Scientist: How does a nanobody grip a surface where methionines and leucines lie among charged side chains and exposed backbone? The target is a bacterial glutaredoxin.

Its sequence is: MSQTAKVTMVKKNPCPYCERAMTFFENRGVKVDLIDLTGKPDELMEWKTRTGWMTVPIIMIGDKLIGGYTDLKALDEEGTLDALLKG

The starting nanobody is: ELQLVESGGGLVQAGGSLTVSCAASGFTDNIRIMGWSRQAPGKERELVAMISSDGVTDYADTVEGRFTISRDNAKNTLYLQMNSLKPEDTAMYYCVATEKTSGYYYGNTRQYWGQGTQVTVSG

Colleague: It has to cover greasy patches without stranding polar groups. The structures and outcomes here all come from prediction, so real binding may differ. Numbering is sequential along each chain, not an antibody scheme. Each mutant is made from, and compared with, the best design so far, the parent.

Scientist: Rank p.Ile33Tyr in CDR1 plus p.Thr109Leu in CDR3 against the parent.

Colleague: The parent is predicted to bind far more strongly. Its Ile33 rests on target Thr49, Gly52 and Met54, and its Thr109 on target Thr51 and Leu65. The mutant has no reliable placement, and neither replacement can be blamed alone.

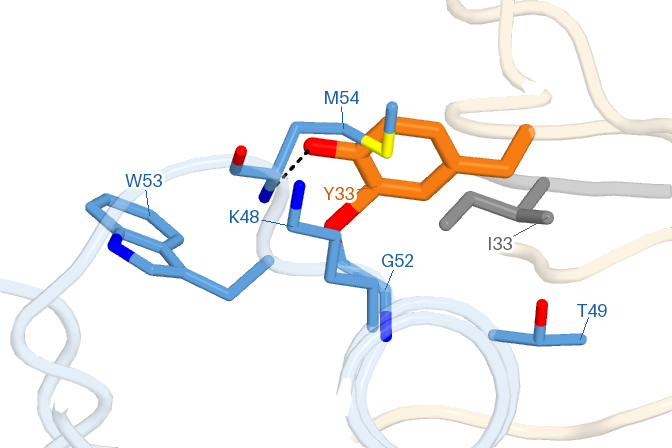
Replacement p.Ile33Tyr near target Thr49, Gly52 and Met54, with the old side chain gray, the new orange and target residues blue. Dashes in these pictures mark polar contacts in a single prediction; only those that persist from model to model count as bonds in the text.

Scientist: Does p.Asp58Leu in CDR2 reduce binding?

Colleague: Yes, predicted binding drops sharply. Binder Asp58 only grazes target Met45, and the mutant's pose is uncertain, so contacts don't explain it. Losing the negative charge may matter.

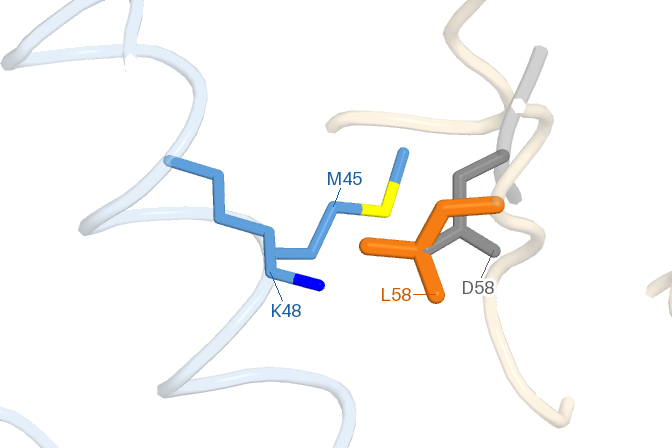
Replacement p.Asp58Leu beside target Met45 and Lys48.

Scientist: Does p.Tyr106Phe in CDR3 retain less affinity?

Colleague: Yes, it is expected to retain less. Binder Tyr106 lies against target Lys64, Ile66, Leu75 and Leu84, while the mutant cannot be placed confidently. Phenylalanine lacks only the hydroxyl, suggesting that this group helps.

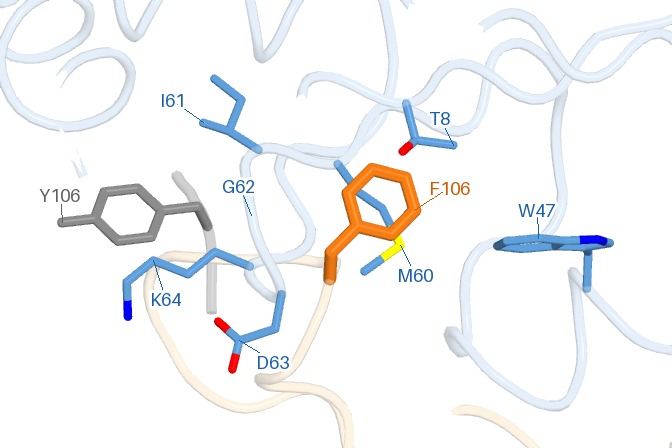
The p.Tyr106Phe mutant laid onto the parent's pose, near target Met60, Asp63 and Lys64.

Scientist: Is p.Asn108Ile in CDR3 expected to keep, gain or lose binding?

Colleague: It is expected to keep it, and the parent stays. The hydrogen bond to target Lys64 gives way to a glancing touch, and binder Tyr106 leaves target Leu75. That bond seems dispensable, perhaps because water can substitute.

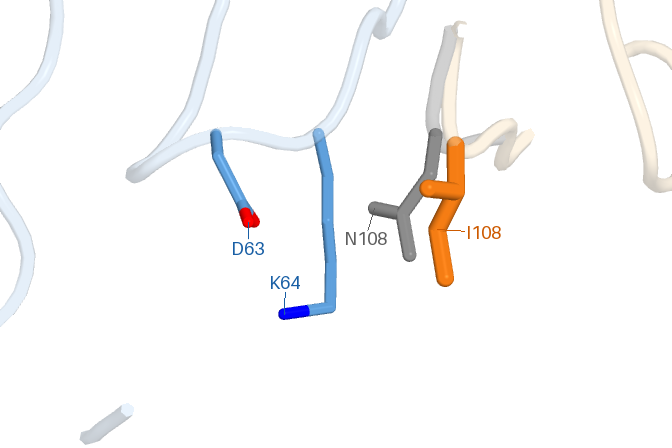
Replacement p.Asn108Ile beside target Asp63 and Lys64.

Scientist: With p.Lys100Trp in CDR3, does the binder hold on any differently?

Colleague: Yes, it is predicted to hold far better, and becomes the parent. Lysine has no steady partner, whereas tryptophan hydrogen-bonds to the target's Thr51 backbone and covers its Gly52, Trp53 and Leu65. Indole offers both an NH donor and a broad face, apparently outweighing contacts lost by binder Met50 and Tyr106.

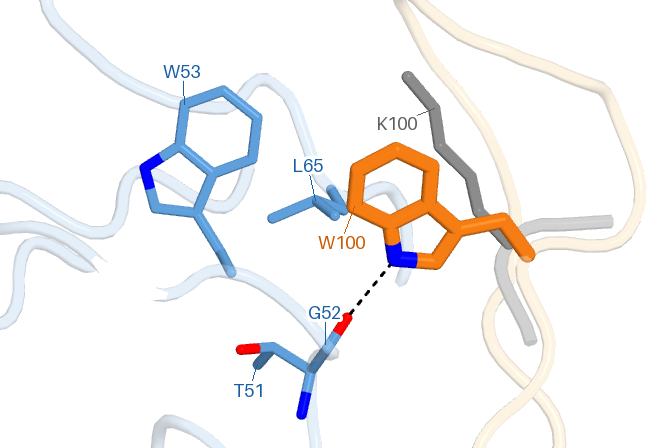
Replacement p.Lys100Trp with target Thr51, Gly52, Trp53 and Leu65.

Scientist: Is p.Ile33Asn likely to strengthen binding?

Colleague: No, it greatly weakens modelled binding. Isoleucine covers target Thr49, Gly52 and Met54, while asparagine yields no dependable pose. Its amide probably sheds water here without adequate compensation.

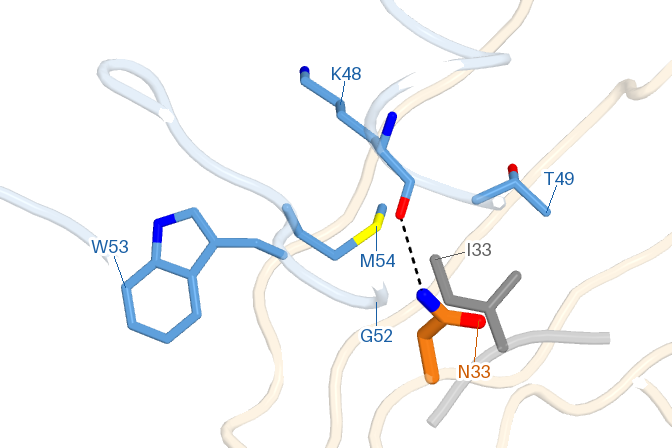
Replacement p.Ile33Asn near target Thr49, Gly52 and Met54.

Scientist: Which binds more strongly, p.Thr98Asn in CDR3 or the parent?

Colleague: The parent, by a wide predicted margin. Its Thr98 hydrogen-bonds to the target's Thr49 backbone and touches target Thr51. The mutant's placement is unresolved, but a longer side chain plausibly misplaces the donor.

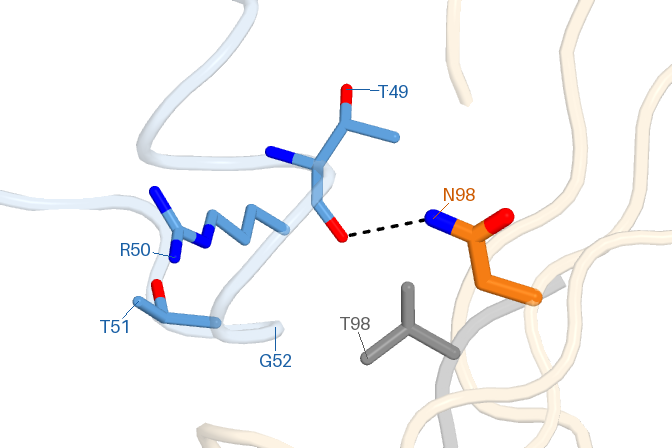
Replacement p.Thr98Asn beside target Thr49 and Thr51.

Scientist: Does p.Thr109Pro reduce binding?

Colleague: No, computed binding increases, and proline is carried forward. It keeps threonine's contacts with target Thr51 and Leu65 and adds target Met60. Binder Tyr105 and Asn108 also reach target Ile66 and Asp63, respectively. The ring may stiffen CDR3 in a useful shape.

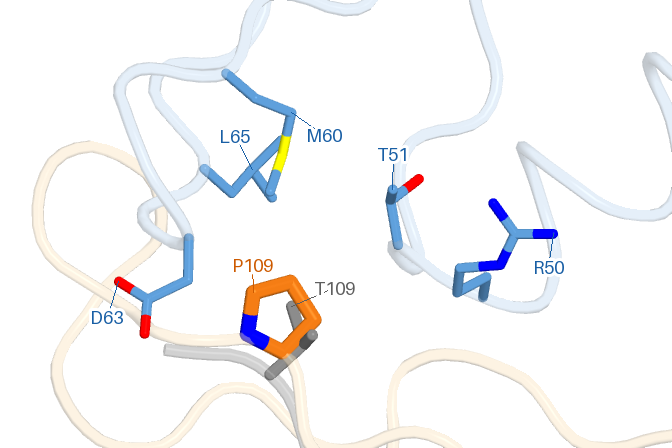
Replacement p.Thr109Pro with target Thr51, Met60 and Leu65.

Scientist: Does the CDR3 pair p.Val96Trp and p.Tyr105Val retain less affinity?

Colleague: Yes, far less in the prediction. Binder Val96 brushes target Thr49, and binder Tyr105 meets target Ile66 and Asp71, but the mutant lacks a trustworthy pose. Crowding, the lost ring or both could be responsible.

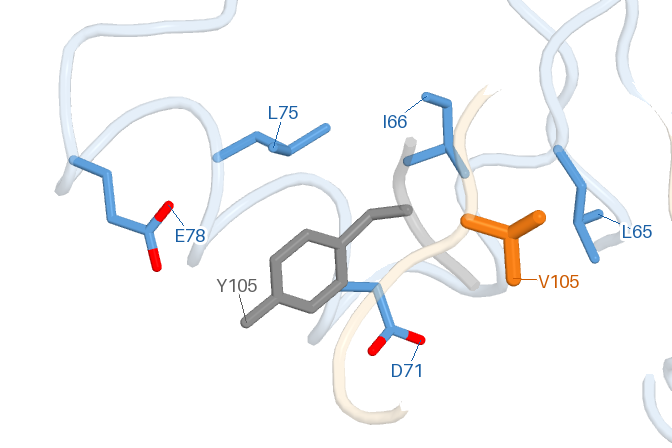
Replacement p.Tyr105Val near target Ile66, Asp71 and Leu75.

Scientist: Should p.Ile33Val keep, gain or lose binding?

Colleague: It is predicted to keep it, without displacing the parent. Valine still touches target Thr49 and trades target Gly52 for Met54, which binder Val56 releases. A smaller branched hydrocarbon seems sufficient.

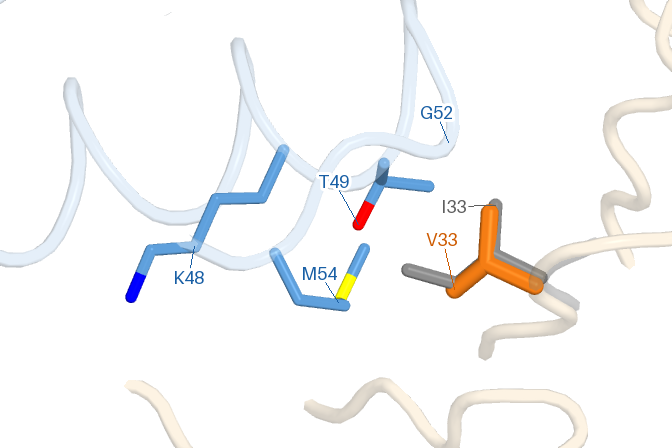
Replacement p.Ile33Val with target Thr49, Gly52 and Met54.

Scientist: If we swap in p.Thr98Asp, does the grip change?

Colleague: Yes, the modelled grip is much weaker, with no convincing pose. Threonine's hydroxyl can donate a hydrogen bond to the target's Thr49 backbone. A carboxylate cannot, and is probably costly to bury.

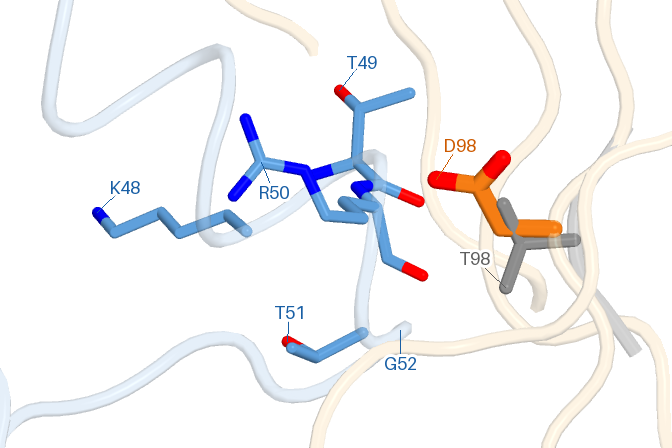
The p.Thr98Asp mutant laid onto the parent's pose, near target Thr49 and Thr51.

Scientist: Are p.Asp58Tyr and p.Tyr59Asp together, in CDR2, likely to strengthen binding?

Colleague: No, they are predicted to weaken it. Binder Tyr58 keeps aspartate's contact with target Met45 and hydrogen-bonds to target Asp42, but binder position 59 loses its light touch on both. Contacts elsewhere also rearrange, so the cause is unclear.

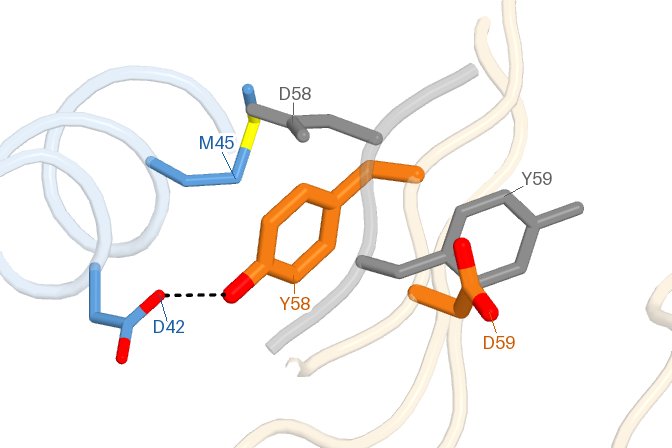
Replacements p.Asp58Tyr and p.Tyr59Asp beside target Asp42 and Met45.

Scientist: How does p.Gly107Tyr in CDR3 rank against the parent?

Colleague: The mutant is predicted to be stronger and becomes the parent. The backbone-to-backbone hydrogen bond with target Leu65 survives, and the ring now leans on that leucine, plausibly burying more nonpolar surface. Binder Leu47 gains a backbone hydrogen bond to target Glu46, though the contacts that arrive with p.Thr109Pro disappear.

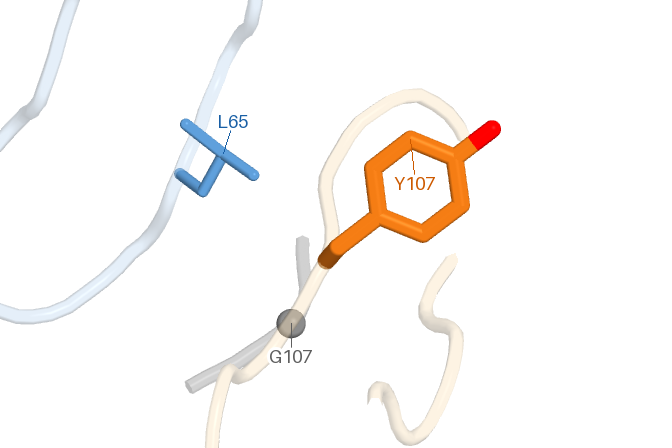
Replacement p.Gly107Tyr beside target Leu65.

Scientist: Does p.Tyr106Glu reduce binding?

Colleague: Yes, a large reduction is expected. Tyrosine touches target Lys64 and Leu84, while glutamate keeps only the lysine, with no salt bridge modelled. A charge seems a poor substitute for a ring beside leucine.

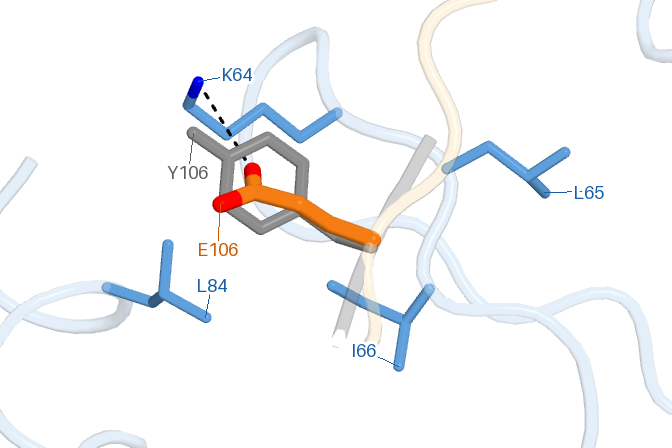
Replacement p.Tyr106Glu with target Lys64, Ile66 and Leu84.

Scientist: Does p.Ile33Gln retain less affinity than the parent?

Colleague: Yes, its predicted affinity is far lower. Isoleucine covers target Lys48, Thr49, Gly52 and Met54. Glutamine instead meets target Trp53 and Met54, hydrogen-bonding to the latter's backbone and to target Thr55. The pose shifts, and binder Leu47 loses target Glu46 and Thr49, so satisfying the amide apparently costs the wider fit.

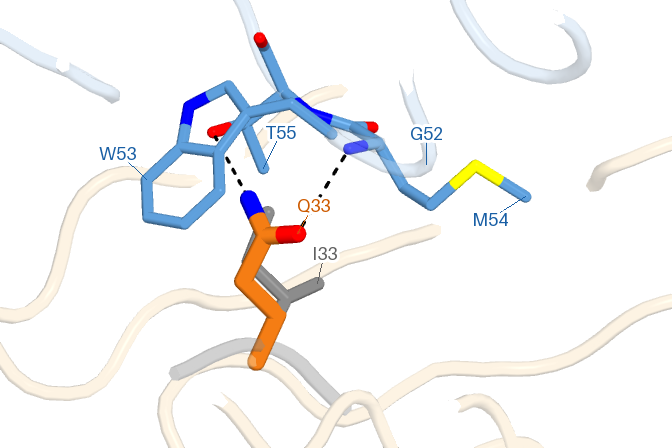
Replacement p.Ile33Gln, with the parent laid onto the new pose, near target Trp53, Met54 and Thr55.

Scientist: Would p.Trp100His keep, gain or lose binding?

Colleague: It is expected to keep it, and tryptophan stays. Histidine preserves the bond to the target's Thr51 backbone and the contact with its Gly52, but loses its Trp53 and Leu65. Binder Tyr107 picks up target Trp53, so a smaller ring with an NH may be enough here.

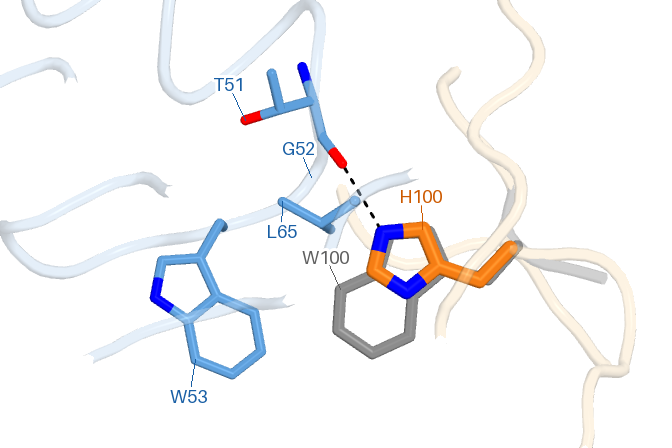
Replacement p.Trp100His with target Thr51, Gly52, Trp53 and Leu65.

Scientist: Is p.Asp58Glu with p.Asn108Ile likely to strengthen binding?

Colleague: Yes, that is the prediction, and both are kept. Binder Glu58 retains target Met45 and adds a salt bridge to target Lys48. Binder Ile108, like asparagine, skims target Lys64, and now also Asp63. Binder Tyr104 gains target Glu78 and Thr80. Glutamate's longer reach is the likelier cause, since p.Asn108Ile is neutral in an earlier parent, but neither is isolated here.

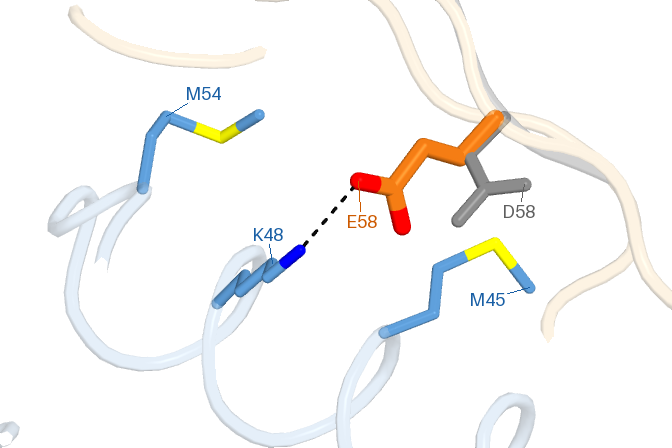
Replacement p.Asp58Glu with target Met45, Lys48 and Met54.

Scientist: Which design is best overall?

Colleague: The one carrying p.Asp58Glu, p.Lys100Trp, p.Gly107Tyr, p.Asn108Ile and p.Thr109Pro, predicted to bind far better than the start, with a confidently modelled interface.

Its sequence is: ELQLVESGGGLVQAGGSLTVSCAASGFTDNIRIMGWSRQAPGKERELVAMISSDGVTEYADTVEGRFTISRDNAKNTLYLQMNSLKPEDTAMYYCVATEWTSGYYYYIPRQYWGQGTQVTVSG

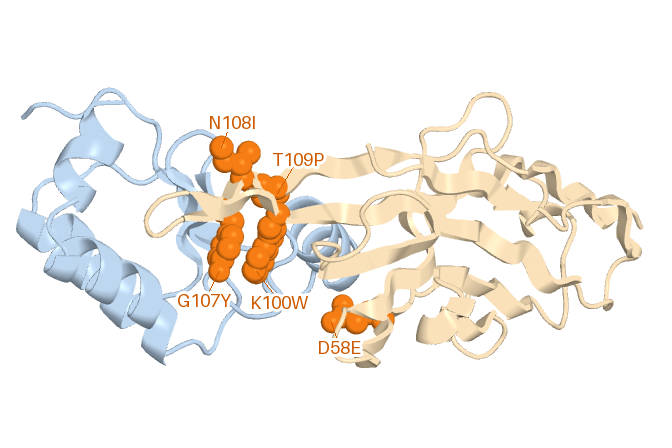
The final complex, with the target pale blue, the binder pale orange and side chains that differ from the start as orange spheres.

Scientist: What does this target want from a binder?

Colleague: Around the target's stretch from Thr49 to Met54, the predictions favor isoleucine or valine at binder position 33, threonine at 98 and an NH-bearing ring at 100, the last two bonding to target backbone. Against target Leu65 they favor binder Tyr107 and Pro109, with binder Tyr106 reaching target Leu84. An acid suits binder position 58, probably best as glutamate facing target Lys48, while binder position 108 accepts asparagine or isoleucine.

On the binder, they argue against amides at 33, asparagine or aspartate at 98, leucine at 58, and glutamate or even phenylalanine at 106.